# Changing a nanobody against a hemerythrin HHE domain protein

Our target is the hemerythrin HHE cation binding domain protein from Chrysiogenaceae.

Here is the target sequence: MALIQELIHDHKELFCLLDEVRQLGVGNETGRQKLMGAKKALLAHLEKEDRHLYPKLEQASRQDPRLGKIYSSFASEMDEISRFAVAFFEHPWEEKNRLDFARDFGKLYATLRQRISREESILYREFEKLST

And here is the starting nanobody, numbered sequentially rather than by an antibody scheme: QVQLQESGGGLVQAGGSLRLSCAASERISVFIGMGWFRQAPGREREFLAQIYLDVDSTYYAESVKDRTTISRDNAKNTVYLEMNNLNADDTGIYFCAAKEGFGGRRPEFYRYWGQGTQVTVSS

Backbone model:
């Protein structure tokens, strides 16, 4: 499906950006600018899922309790993760708070990696079943 | 503490239009999205429309998308809902809501809610 392939591509691009941020750090303007690019990429990706993925899953869940549990779990978790991510990106990171940055970036990175693995192995497959 | 206040409800004739306003007590740019729900008597709240404030895009429920517009005015901290060609099924309480994260458009994902404004469609 073109949507699912696009979403998987978004995941790869996001982590390329996050890896660059990790290498650059936030003690310099280039690293901070790359961080803002990663924020923009994440938000655009999340809006795409919220617009094109979740509505179909929510509609199908009304008639399928098994899918309803899956959908509700993934949606509730994304609400929590996205609120953490937005707060992280909007923090005024500079050299003076680089240790807090490293801690919170590591948490975000690991959280997104784990979430994305489950999206691709579970949630996206459920979506593809609806399209067939 | 964020407060949302709806206005513009009331009695409207069938075939007519409504324009609702939702004024926020803080800058609306702090939210990921703001939107509108409605609730007919004895029914669950129904999603109508949302604007994604950071990326400036809109999303509409399929049942109303051809006659509904959501918009914003950042200077007034206000989001608007316009809906045309009203009928009796549009009668209900209309709620403004705001969210700080993603996860879909179910009511439980909106952190802040207005108290609602009644819209009644008559013939």
């Amino acid at each position: 499906m073109a949507l699912i392939q696009e979403l998987i591509h978004d995941h790869k691009e996001l982590f390329c950006l996050l890896d660059e941020v990790r290498q650059l750090g936030v003690g310099n303007e280039t690293g901070r600018q790359k961080l803002m690019g990663a924020k923009k990429a994440l938000l655009a990706h999340l809006e795409k899922e919220d617009r094109h993925l979740y509505p179909k899953l929510e509609q199908a869940s009304r008639q399928d309790p098994r899918l309803g549990k899956i959908y509700s779990s993934f949606a509730s978790e994304m609400d929590e993760i996205s609120r953490f991510a937005v707060a992280f990106f909007e923090h005024p990171w500079e050299e003076k708070n680089r240790l807090d940055f490293a801690r919170d970036f590591g948490k975000l990175y690991a959280t997104l990696r784990q979430r994305i693995s489950r999206e691709e192995s579970i949630l996206y497959r459920e979506f593809e079943k609806l399209s067939t | 503490q964020v407060q949302l206040q709806e206005s513009g409800g009331g009695l409207v004739q069938a075939g007519g239009s409504l324009r609702l306003s939702c004024a926020a007590s803080e800058r609306i740019s702090v939210f990921i999205g703001m939107g509108w729900f409605r609730q007919a008597p004895g029914r669950e709240r129904e999603f109508l429309a949302q604007i994604y404030l950071d990326v400036d895009s809109t999303y509409y429920a399929e049942s109303v998308k051809d006659r509904t517009t959501i918009s914003r005015d950042n200077a007034k901290n206000t989001v608007y809902l316009e809906m045309n060609n009203l009928n009796a099924d549009d009668t209900g309480i209309y709620f403004c809501a705001a969210k700080e994260g993603f996860g879909g458009r179910r009511p439980e994902f909106y952190r802040y809610w207005g108290q609602g404004t009644q819209v009644t469609v008559s013939s």

Every structure and outcome we discuss is a computed prediction, and none has been checked by experiment.

## Phe102Leu

We begin in CDR3 with Phe102Leu, and the calculation is essentially indifferent. The parent's ring lies against target Leu43, Leu46, Glu47, Asp50 and Ser82. Leucine packs only against Leu46 and Asp50, but the backbone hydrogen bonds to target Asp79 and Ser82 survive, which may be why a smaller hydrophobic residue suffices. We keep phenylalanine.

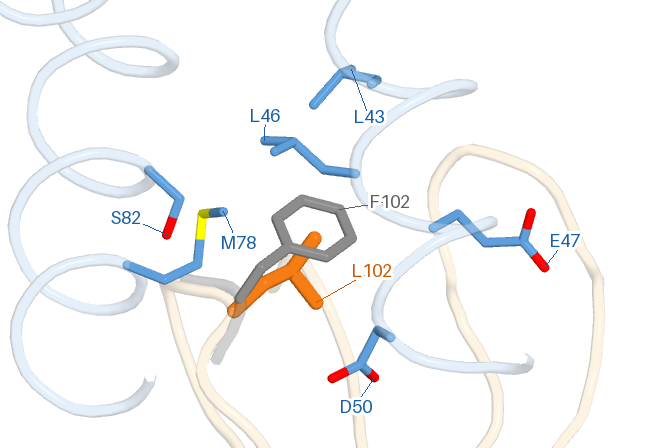
Phe102Leu, with the old side chain in gray, the new one in orange, and target residues including Leu43, Leu46 and Asp50 in blue. In every panel, a dashed line is a polar contact in that particular model; only those that persist from model to model count as bonds in the text.

## Gly101Arg + Phe102Thr + Phe109Tyr

The CDR3 mutant Gly101Arg + Phe102Thr + Phe109Tyr is strongly disfavored. It puts a long side chain where there was none, removes the Phe102 ring, and adds a hydroxyl to the ring resting on target Ala75, Ser76 and Asp79. The mutant cannot be placed reliably on the target, and we cannot single out one change.

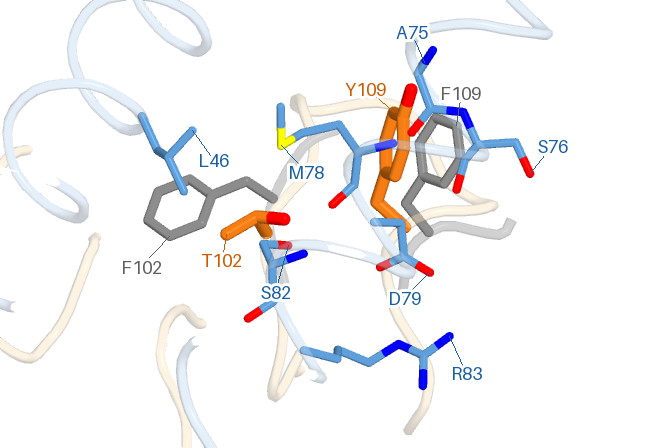
Phe102Thr + Phe109Tyr overlaid on the parent's pose, near target Leu46, Ala75, Asp79 and Ser82.

## Gly101Ala

Gly101Ala adds just a methyl group, and the calculation strongly disfavors it. The parent's glycine only grazes target Asp79, Ser82 and Arg83, and the mutant has no dependable placement to inspect. Perhaps there is no room for a side chain, or the loop needs a backbone shape that glycine adopts most easily.

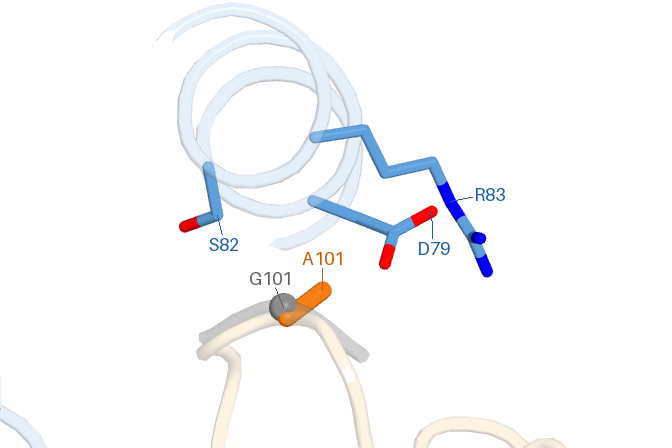
Gly101Ala beside target Asp79, Ser82 and Arg83.

## Tyr52Met + Arg106Phe

Tyr52Met + Arg106Phe comes out heavily disfavored. In the parent, Tyr52 of CDR2 lies against target Glu47 and Asp50 and hydrogen bonds to the latter, while Arg106 of CDR3 leans on target Tyr71. Methionine cannot replace that hydroxyl, a plausible cost, but with two changes and an uncertain binding geometry the cause stays open.

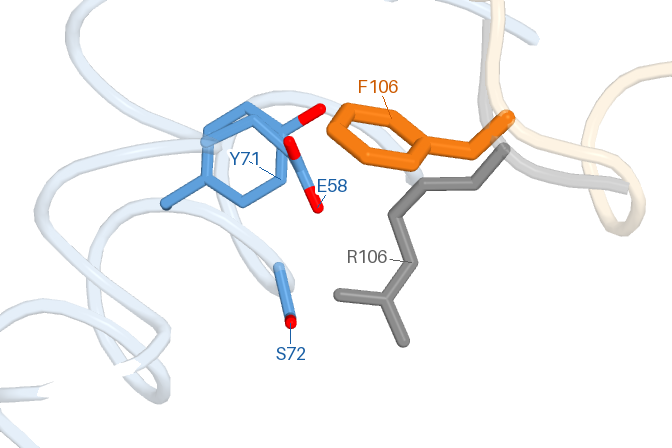
Arg106Phe overlaid on the parent's pose, with target Glu58, Tyr71 and Ser72.

## Val55Ser

Val55Ser, in CDR2, is favored by the calculation. Valine presses a nonpolar side chain against target Glu47, whereas serine gives it a hydrogen bond, probably a better match for an acidic residue. Binder Tyr52 and Ser57 also settle against target Arg51, and binder Arg105 against Asp50, while binder Asp54 leaves target Leu43. This mutant becomes the parent.

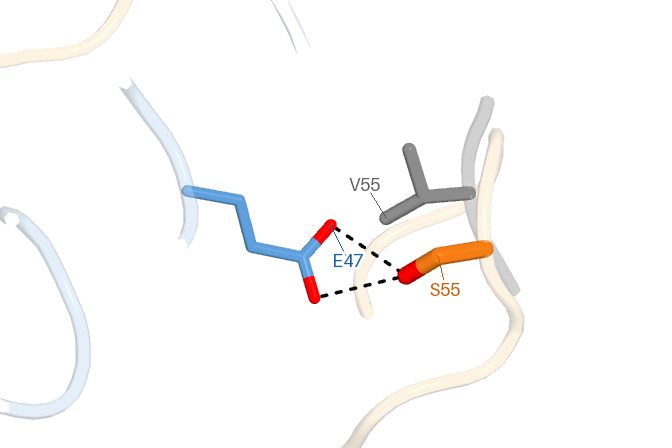
Val55Ser next to target Glu47.

## Ser57Asn + Arg111Asp

Next comes Ser57Asn + Arg111Asp, which the calculation favors. In CDR2, asparagine does what serine did, hydrogen bonding to target Glu47 and resting against Arg51. In CDR3, Arg111 has no steady partner, and in the starting design it sits near the like charge of target Arg83. Aspartate forms a salt bridge with that arginine, while binder Glu100 loses its packing there. The charge reversal looks the likelier explanation, though neither change is tested alone. We carry both forward.

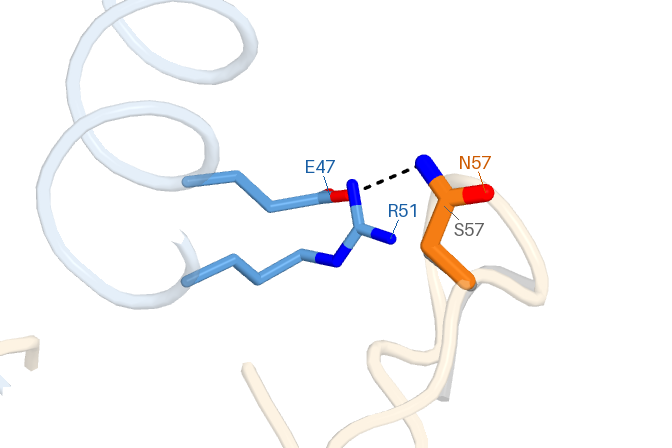
Ser57Asn with target Glu47 and Arg51.

## Thr58Trp

The CDR2 change Thr58Trp is disfavored. Threonine holds target Arg51 through a backbone hydrogen bond. With tryptophan only a faint contact remains, and binder Asn57 also stops packing against Arg51. Binder Lys99 and Glu100 gain salt bridges to target Asp50 and Arg83, but these apparently do not make up the loss, so threonine stays.

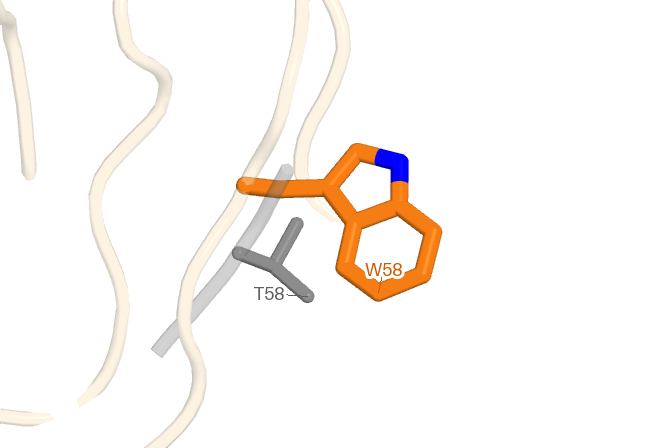
Thr58Trp, with no target residue near enough to be drawn.

## Asn57Asp + Phe102Trp

With Asn57Asp + Phe102Trp, we get a strongly disfavored mutant. It has no trustworthy bound arrangement, so we can only reason from the parent. Aspartate would bring a negative charge to target Glu47, and tryptophan may be too large for the site around target Leu46, Met78 and Ser82. Either could be responsible.

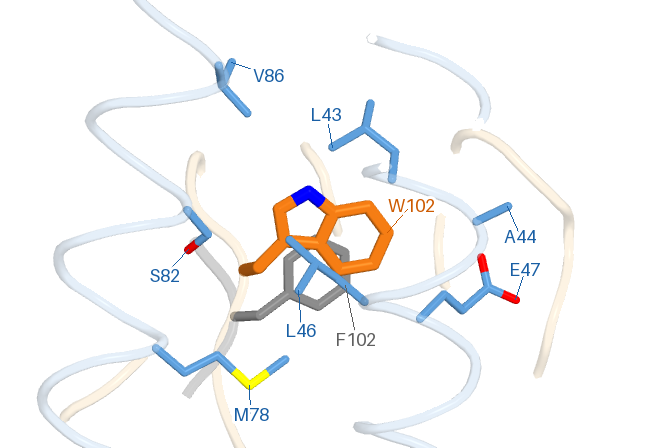
Phe102Trp overlaid on the parent's pose, among target residues including Leu43, Leu46, Met78 and Ser82.

## Tyr52Asn + Gly104Ile + Arg105Tyr

Tyr52Asn + Gly104Ile + Arg105Tyr is disfavored by a wide margin. Asn52 hydrogen bonds to target Glu47 but gives up tyrosine's contacts with Asp50 and Arg51. In CDR3, Ile104 now presses on target Asp50, while Tyr105 trades arginine's salt bridge and hydrogen bond there for contact with target Pro55. Binder Phe102 also loses its backbone bond to target Asp79, suggesting a shifted loop. We cannot divide the cost among the changes.

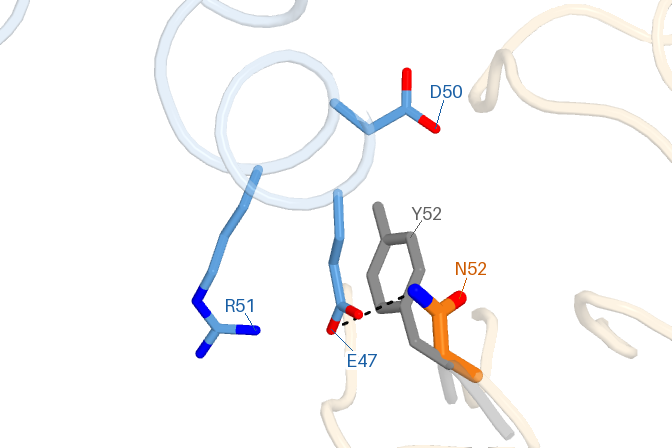
Tyr52Asn facing target Glu47, Asp50 and Arg51.

## Tyr59Phe

Tyr59Phe, in CDR2, is neither favored nor disfavored. Both rings sit against target Pro55, so the hydroxyl seems to contribute little. The parent keeps its tyrosine.

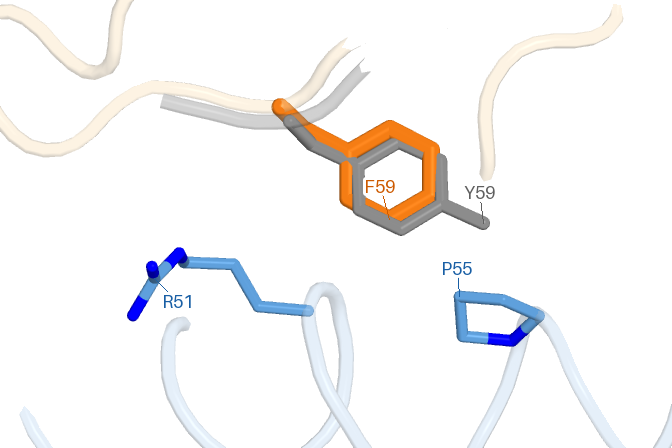
Tyr59Phe alongside target Arg51 and Pro55.

## Tyr52Asn + Arg105Ile

Now take Tyr52Asn + Arg105Ile, which the calculation strongly disfavors. Asn52 reaches only target Glu47, and Ile105 merely brushes target Glu58 and Tyr71, so both positions lose their polar bonds to Asp50. A new salt bridge from binder Lys99 to that aspartate does not rescue the mutant. Suspicion gathers around the loss of Tyr52, but this pair does not isolate it.

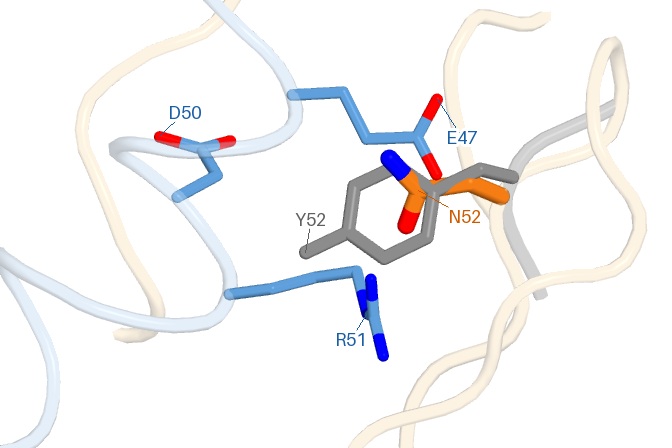
Tyr52Asn in this double mutant, with target Glu47, Asp50 and Arg51.

## Gly101His

Gly101His is sharply disfavored. Where glycine makes only glancing contacts, histidine lies against target Arg83 and hydrogen bonds to it, so the contacts do not explain the result. Recall that alanine also fares badly here. Together they suggest that the loop depends on glycine's backbone freedom or its small size.

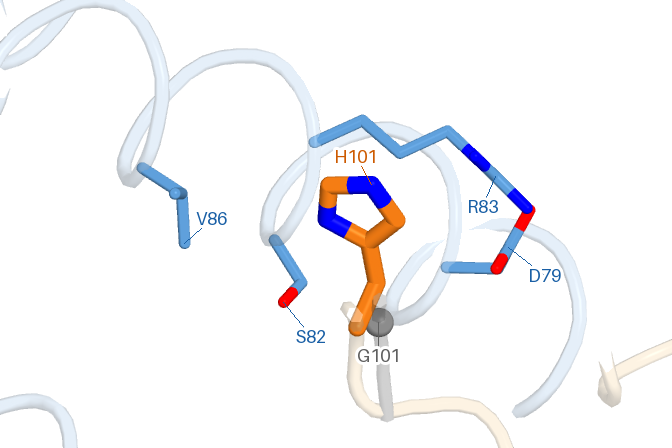
Gly101His near target Asp79, Ser82, Arg83 and Val86.

## Phe102Glu + Gly104Asn

The pair Phe102Glu + Gly104Asn is heavily disfavored by the calculation, and no reliable complex emerges. In the parent's geometry, glutamate would put a charge beside target Leu46 and Met78, close to the acidic Glu47 and Asp50. That looks like a poor match, although replacing the flexible Gly104 could matter too.

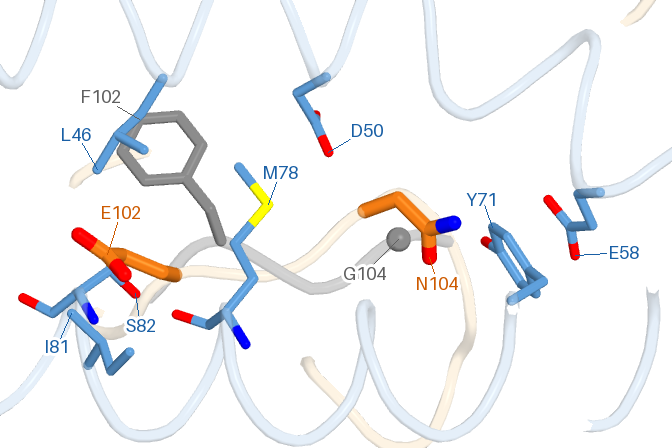
Phe102Glu + Gly104Asn overlaid on the parent's pose, with target residues including Leu46, Asp50, Tyr71 and Met78.

## Arg105Phe

On its own, Arg105Phe is favored. Arginine makes a salt bridge with target Asp50 and a hydrogen bond to its backbone, while phenylalanine simply rests against it. But look at the neighbors: binder Gly103 gains a backbone hydrogen bond to Asp50, binder Tyr59 meets target Arg51, and binder Phe102 exchanges target Met78 for Leu43. The ring may help the loop seat better.

Evidently the salt bridge is dispensable, which adds to our suspicion of Tyr52Asn in the earlier combinations. This is our new parent.

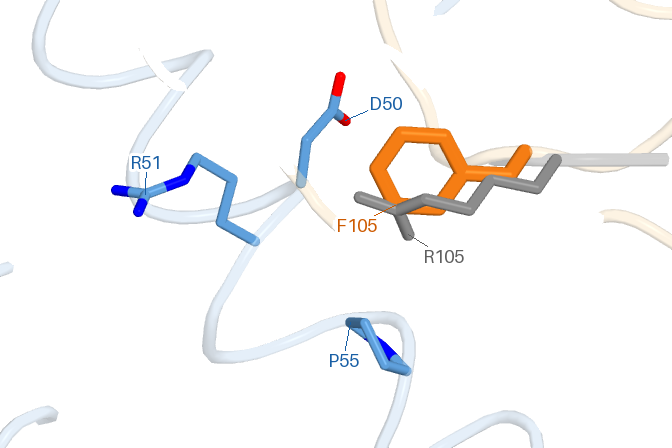
Arg105Phe beside target Asp50, Arg51 and Pro55.

## Tyr52Arg

For Tyr52Arg, the calculation strongly favors the parent over the mutant. Arginine forms a salt bridge with target Glu47 but loses tyrosine's hydrogen bond to Asp50 and its packing against Asp50 and Arg51. Binder Ser55 and Phe102 also lose their hold on Glu47, as does Asn57 on Arg51. Tyrosine seems to organize this patch in a way that a complementary charge cannot.

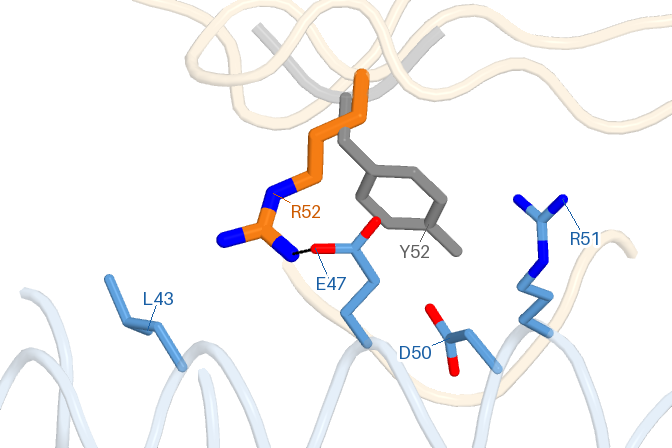
Tyr52Arg with target Leu43, Glu47, Asp50 and Arg51.

## Lys99Arg + Glu100Asn + Arg106Pro

In CDR3, Lys99Arg + Glu100Asn + Arg106Pro is favored by the calculation. Before and after, position 99 only skims target Asp50, and position 100 target Arg83, with a few more faint contacts in the mutant. Proline gives up Arg106's salt bridge to target Glu58 and hydrogen bond to Ser72, and hardly reaches Tyr71. The contacts do not account for the gain. Proline might stiffen the loop usefully, but no mutant isolates it. All three changes pass into the parent.

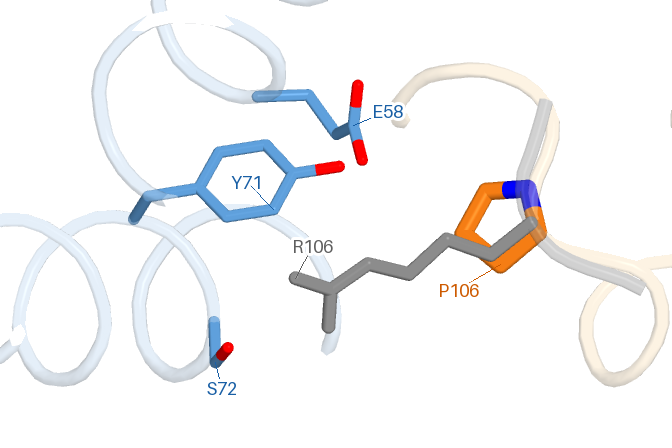
Arg106Pro near target Glu58, Tyr71 and Ser72.

## Asn100Ser

Asn100Ser makes no appreciable difference to the calculation. Both small polar residues only graze the target around Arg83 and Val86, so little seems to be at stake. Asparagine stays.

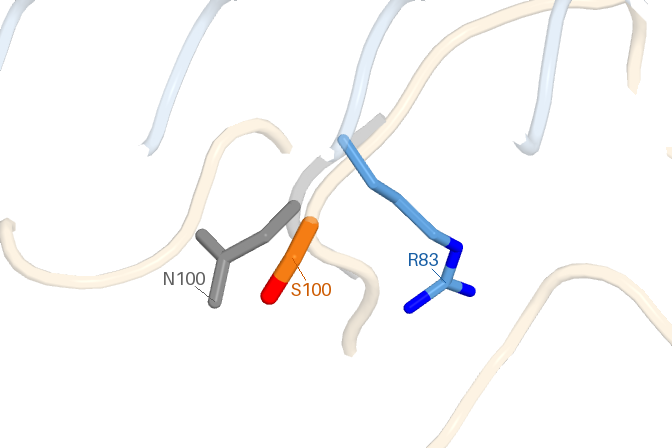
Asn100Ser next to target Arg83.

## Val55Ser + Ser57Asn + Lys99Arg + Glu100Asn + Arg105Phe + Arg106Pro + Arg111Asp

These accumulated changes give the best design overall. The calculation strongly favors it over the start, and its interface is predicted with confidence.

Here is its sequence: QVQLQESGGGLVQAGGSLRLSCAASERISVFIGMGWFRQAPGREREFLAQIYLDSDNTYYAESVKDRTTISRDNAKNTVYLEMNNLNADDTGIYFCAARNGFGGFPPEFYDYWGQGTQVTVSS

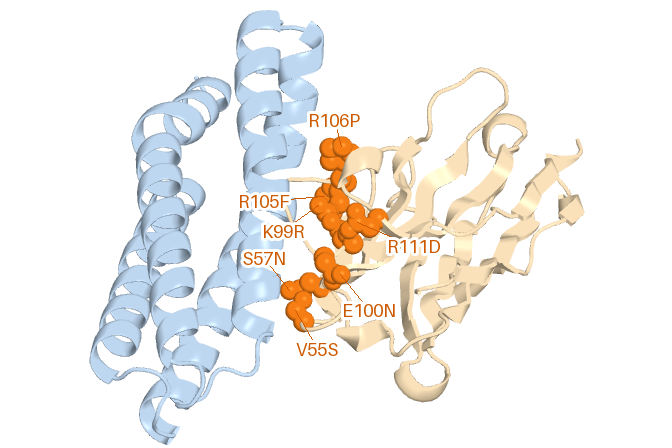
The whole final complex, with the target in pale blue, the binder in pale orange, and side chains that differ from the start as orange spheres.

So what does this helical face of the target want from a binder? Around target Glu47, Asp50 and Arg51, the predictions favor tyrosine at binder position 52, small neutral hydrogen bond partners at 55 and 57, and Thr58 with its backbone bond intact. Target Pro55 accepts either tyrosine or phenylalanine from position 59.

In CDR3, they favor a hydrophobic residue at 102, phenylalanine or leucine, lying against target Leu46 with its backbone bonded to Asp79 and Ser82. Glycine is preferred at 101, and the retained Gly103 and Gly104 offer their backbones to target Asp50, beside which Phe105 is favored over arginine. Aspartate at 111 pairs with target Arg83, although its benefit, like that of Pro106, is seen only in combination. Binder Phe109 covers target Ala75, Ser76 and Asp79, and Ile32 of CDR1 meets target Val86, but neither is varied alone.

The predictions argue against adding a side chain at 101, replacing Tyr52, or putting tryptophan at 58, and they disfavor the combinations that make position 102 polar, charged or larger. Throughout, a new salt bridge or hydrogen bond is no guarantee of better predicted binding, so check what happens to the contacts around it.